Researcher: The target is a nucleotidyltransferase family protein from an unclassified Xanthobacter: MIDKIREAVRFWAASQPLVSEVWLFGSRAKGVSRPGSDVDLAIVISASGEGVRLAFWIENADRWKAELSRQLGLDVSVNHLDWSRSVGIVAEAVRKDGQRLYLRAGD

The starting antibody Fv, numbered sequentially along its heavy (H:) and light (L:) chains, is: VH: EVQLVESGGGLIQPGGSLRLSCVVSGFTLSDYIMSWIRQAPGKGLEWVSVIIGPSNTGYADSVKGRFTISRDSSQNTLYLQMNSLRAEDTAVYYCARAQKGFDAWGQGTLVTVSS VL: DIQMTQSPSPLSASVGDRVTITCQASQDIVKYVNWYQQKPGKAPKLLIHDASKLQAGVPSRFSGSGSGTDFTFTISSLQPEDIATYYCQQDESLRFTFGGGTKVEIK

Modeller: All structures and binding effects here are computed predictions, not laboratory measurements.

Researcher: Are H:Y32F and L:F96V together tolerated without loss of predicted affinity?

Modeller: No, predicted affinity drops. In CDR-H1, H:Phe32 rests against target Pro17 and Leu18 just as the tyrosine does. In CDR-L3, the smaller L:Val96 loses the phenylalanine's slight touch on target Val52. Hydrogen bonds to the backbone of target Ser46 and Gly49 also disappear, but neither mutation can be singled out.

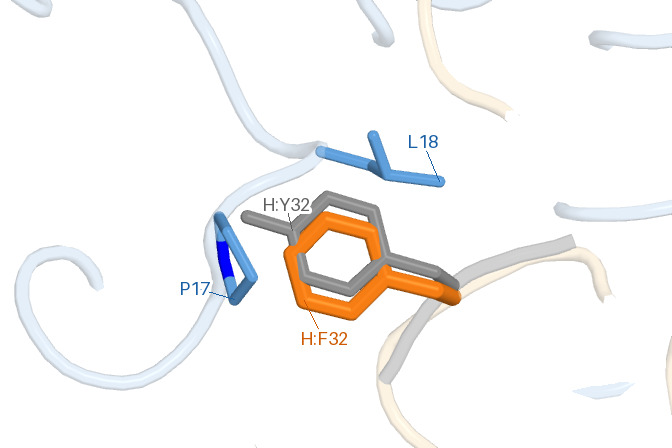
H:Y32F beside target Pro17 and Leu18, with the old side chain gray, the new one orange and target residues blue. Dashes in these pictures mark polar contacts in a single prediction; the description keeps to bonds found in a majority of the models.

Researcher: Is the H:G53T mutant a stronger or weaker predicted binder than the parent sequence?

Modeller: Much weaker, as predicted. H:Gly53 in CDR-H2 only grazes target Glu59. The mutant has no reliable modelled pose, so contacts cannot explain the loss.

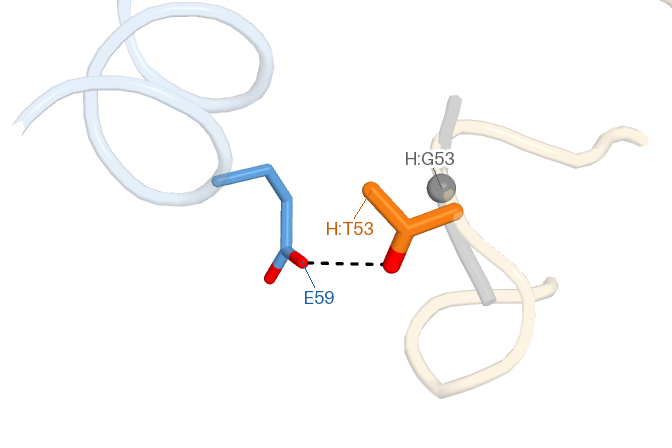
H:G53T with target Glu59.

Researcher: Is the mutant with L:Y32F and L:E92D expected to bind more tightly or more loosely?

Modeller: Far more loosely, by prediction. In CDR-L1, L:Phe32 still lies against target Ser48 and Gly49, but lacks the hydroxyl that hydrogen-bonds to target Arg53. Position L:92 in CDR-L3 skims the target with either acid. Losing a polar contact without a replacement may matter, though the pair is not separated.

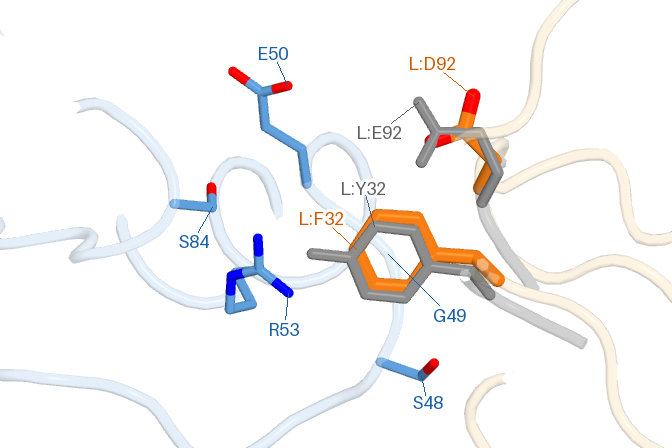
L:Y32F and L:E92D with target Ser48, Gly49, Glu50, Arg53 and Ser84.

Researcher: True or false: H:I52V is predicted to bind less tightly than the parent sequence.

Modeller: False; it is predicted to bind more tightly. This CDR-H2 residue sits against Ala55, Phe56 and Glu59 on a target helix, before and after. Valine is similarly branched and hydrophobic but shorter, and may fit more easily, although the unchanged contacts do not show why. This mutant becomes the parent sequence.

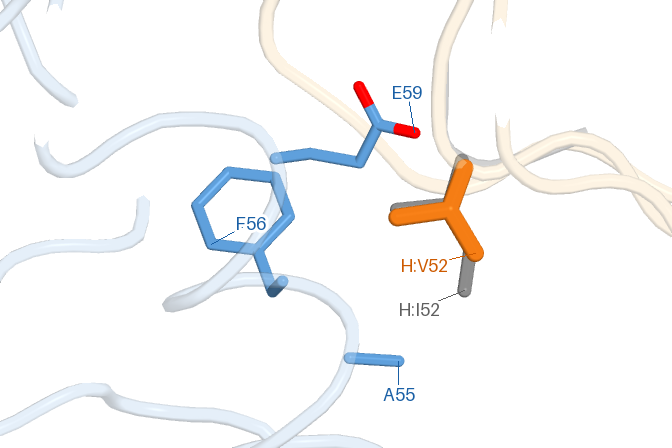
H:I52V against target Ala55, Phe56 and Glu59.

Researcher: Can H:Q99R and L:Y32D be added without losing predicted affinity?

Modeller: Yes, and predicted affinity even improves. In CDR-H3, H:Arg99 gives up the glutamine's hydrogen bond to the target Ser46 side chain but keeps the backbone bonds to Ser46 and Ser48. Its long side chain now lies along target Ser46, Ala47 and Phe56 as well as Leu18.

L:Asp32 trades the tyrosine's bond to target Arg53 for a salt bridge with Arg85 and a hydrogen bond to the Glu50 backbone. L:Val30 also meets target Arg85, while H:Tyr32 leaves Pro17 and Leu18. Broader packing and charge pairing could both contribute. Both mutations join the parent sequence.

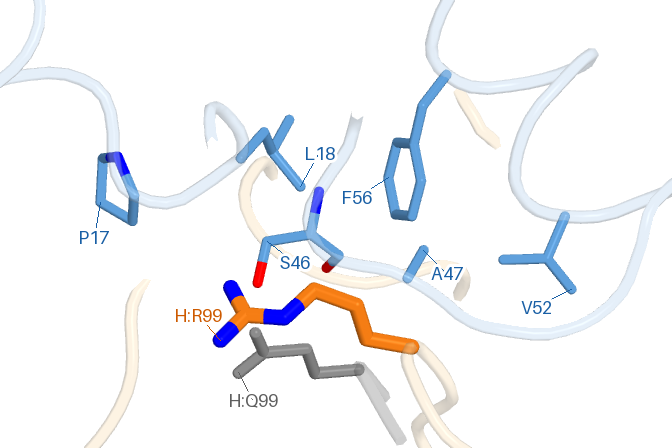
H:Q99R with target Pro17, Leu18, Ser46, Ala47, Val52 and Phe56.

Researcher: Does L:V30S make a stronger or weaker predicted binder?

Modeller: Weaker, in the model. L:Val30 in CDR-L1 leans on target Arg85, whereas the small, polar serine makes no lasting contact. H:Arg99 also loses its hold on target Ser46 and Ala47. Nonpolar support for Arg85 may help seat the whole antibody.

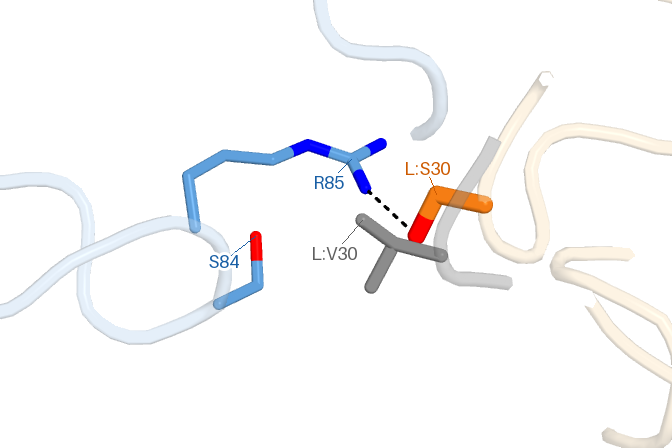
L:V30S near target Ser84 and Arg85.

Researcher: Relative to the parent sequence, is L:D91L a tighter or looser predicted binder?

Modeller: Much looser, it is predicted. L:Asp91 in CDR-L3 sits against target Gly49, and its backbone hydrogen-bonds to that of Glu50 and Gly51. Leucine only packs against target Ser48, and H:Arg99 again leaves Ser46 and Ala47. Although the lost bonds belong to the backbone, a bulkier, uncharged side chain probably disturbs their alignment.

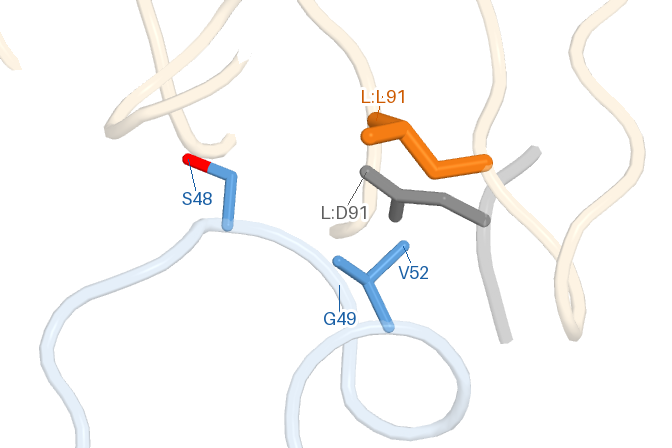
L:D91L with target Ser48, Gly49 and Val52.

Researcher: True or false: L:E92Q lowers predicted affinity.

Modeller: False; predicted binding is roughly equal. Glutamine keeps the backbone bond to target Gly51 and gains a hydrogen bond to Glu50, but loses the glutamate's salt bridge with Arg85. L:Asp32 also loses its bridge and sits near the like-charged target Glu50. The changes may offset one another, so those bridges seem dispensable here. The parent sequence stays.

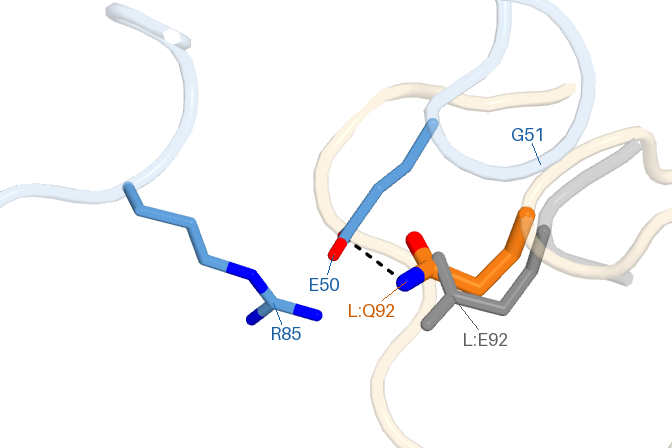
L:E92Q with target Glu50, Gly51 and Arg85.

Researcher: Is the pair H:Y32E and H:G101D tolerated without a predicted loss?

Modeller: No, predicted affinity falls sharply. Position H:32 only brushes target Phe56 with either residue. In CDR-H3, H:Asp101 hydrogen-bonds to target Ser48, which the glycine hardly reaches. However, H:Lys100 loses target Ala47 and Ser48, H:Arg99 loses Leu18, and L:Asp32 and L:Glu92 sit close to the acidic Glu50. The added acids may shift the fit at more cost than the new bond repays.

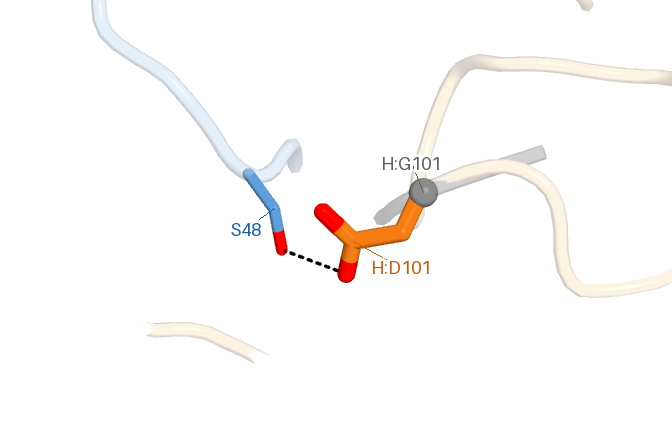
H:G101D beside target Ser48.

Researcher: With L:D32Y and L:E92F, is the mutant predicted to be stronger or weaker?

Modeller: Far weaker, by prediction. The restored tyrosine regains its bond to target Arg53, but both positions lose their salt bridges with Arg85 and their bonds to the backbone at Glu50 and Gly51. L:Phe92 hardly engages the target. Since L:E92Q tolerates losing the bridges, the lost backbone bonds or the aromatic bulk are likelier causes.

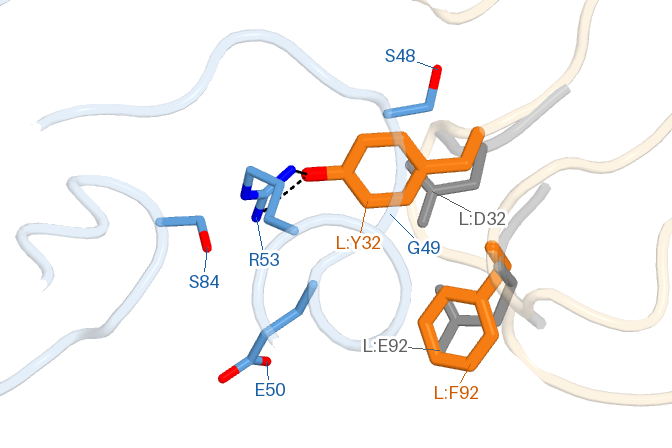
L:D32Y and L:E92F, with the old binder laid onto the new pose, beside target Ser48, Gly49, Glu50, Arg53 and Ser84.

Researcher: Does L:F96I tighten or loosen predicted binding?

Modeller: It loosens predicted binding greatly. In this parent sequence, L:Phe96 packs against target Val52. Isoleucine makes no stable contact, and H:Arg99 slips off target Ser46 and Ala47. As with the earlier valine, being hydrophobic seems insufficient without the ring's reach.

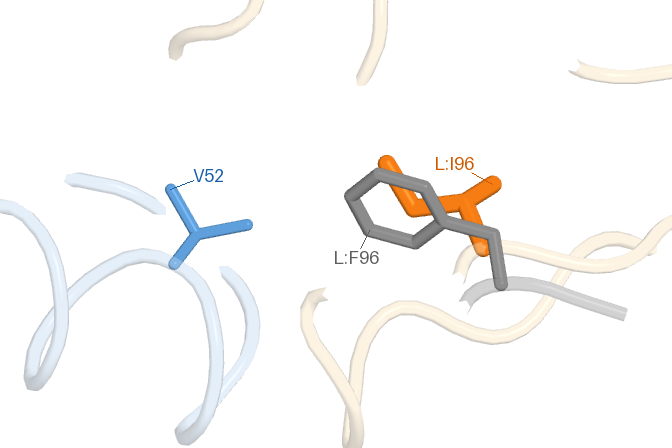
L:F96I near target Val52.

Researcher: True or false: L:D91H with L:S93H is predicted to bind less tightly.

Modeller: True, and the predicted loss is large. L:His91 meets target Ser48 and hydrogen-bonds to the Gly49 backbone, but loses the backbone pairing with Glu50 and Gly51. L:His93, also in CDR-L3, stays marginal like the serine. The resemblance to L:D91L suggests that position L:91 handles bulk poorly, though L:S93H may contribute.

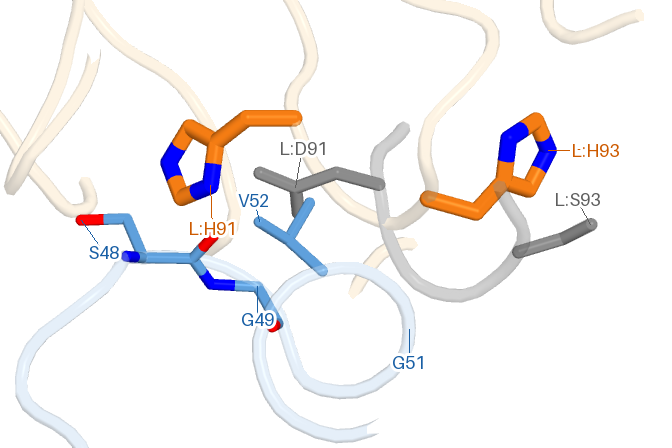
L:D91H and L:S93H with target Ser48, Gly49, Gly51 and Val52.

Researcher: Are H:G53R and H:R99Y tolerated with predicted affinity intact?

Modeller: No, predicted affinity is lower. H:Arg53 gains a salt bridge with target Glu59. H:Tyr99 keeps target Leu18, Ser46 and Ala47, but loses Phe56 and bonds to the Ser46 side chain instead of its backbone. A rigid ring may follow this surface less well than flexible arginine, but the two effects cannot be separated.

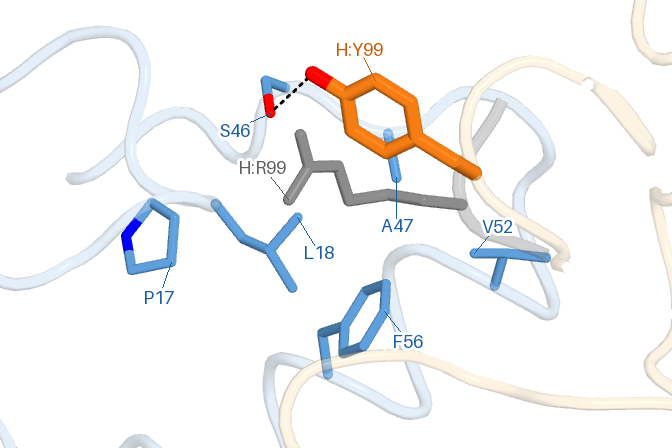
H:R99Y with target Pro17, Leu18, Ser46, Ala47, Val52 and Phe56.

Researcher: On the current parent sequence, is H:G53T a stronger or weaker predicted binder?

Modeller: Neither; it is predicted to be about on par. Threonine packs against target Glu59 while H:Val52 loses that contact, perhaps an even exchange. The same mutation fares far worse in the starting sequence, so its effect appears to depend on the surrounding residues. It is not kept.

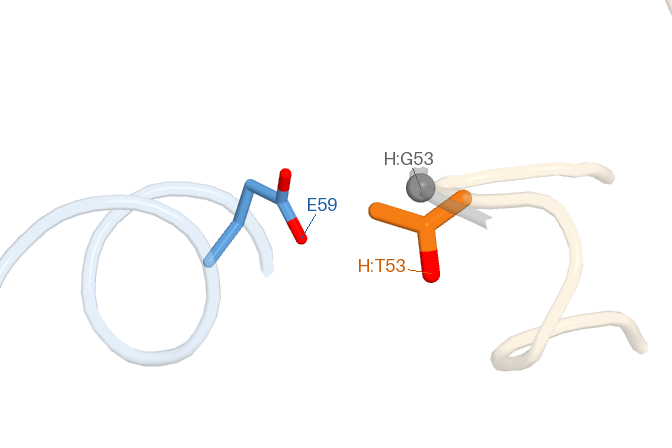
H:G53T beside target Glu59.

Researcher: Is H:P54R expected to bind more tightly or more loosely?

Modeller: Neither; predicted affinity about matches the parent sequence. Proline and arginine at this CDR-H2 position both remain at the fringe of target Glu59, and no salt bridge forms. A nearby opposite charge apparently adds little unless it pairs. The parent sequence stays.

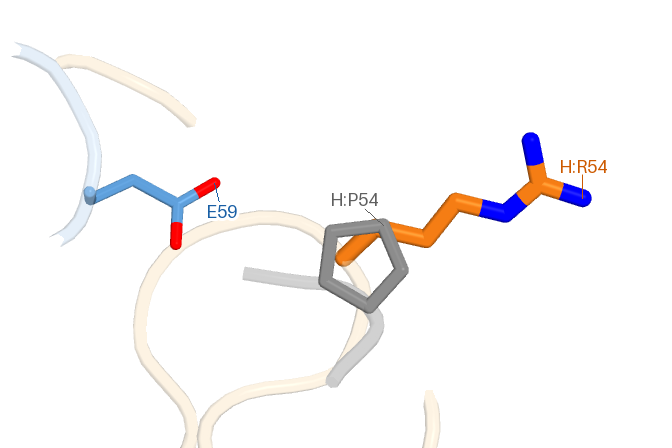
H:P54R near target Glu59.

Researcher: Which design is best overall, and what does this target want from a binder?

Modeller: The best carries H:I52V, H:Q99R and L:Y32D. It has a confidently modelled interface and is predicted to bind far better than the start: VH: EVQLVESGGGLIQPGGSLRLSCVVSGFTLSDYIMSWIRQAPGKGLEWVSVIVGPSNTGYADSVKGRFTISRDSSQNTLYLQMNSLRAEDTAVYYCARARKGFDAWGQGTLVTVSS VL: DIQMTQSPSPLSASVGDRVTITCQASQDIVKDVNWYQQKPGKAPKLLIHDASKLQAGVPSRFSGSGSGTDFTFTISSLQPEDIATYYCQQDESLRFTFGGGTKVEIK

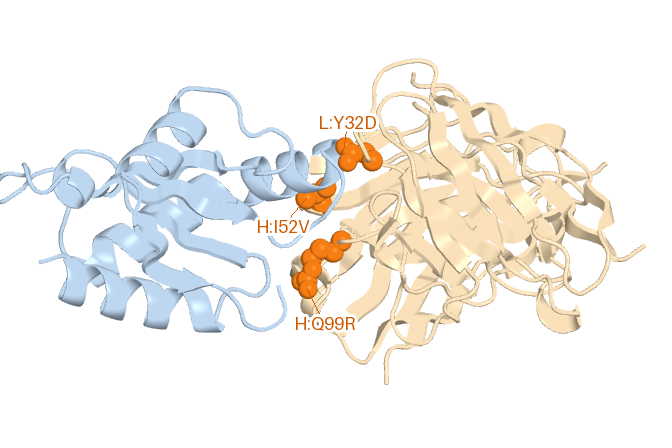
The final complex, with the target pale blue, the binder pale orange and side chains that differ from the start as orange spheres.

The predictions favor close backbone pairing with the target stretch from Ser46 to Gly51. That goes with long, flexible arginine at H:99, compact aspartate at L:91, and glutamate or glutamine at L:92. They also favor aspartate at L:32, adopted together with H:Arg99, and valine at L:30, both facing target Arg85. Against the target helix, they prefer compact valine at H:52 and the ring of L:Phe96 on target Val52.

They argue against bulk at L:91, smaller side chains at L:30 or L:96, aromatics at L:32 and L:92 together, and paired acids at H:32 and H:101. An extra hydrogen bond or salt bridge brings no predicted gain in the mutants that lose existing contacts to make it.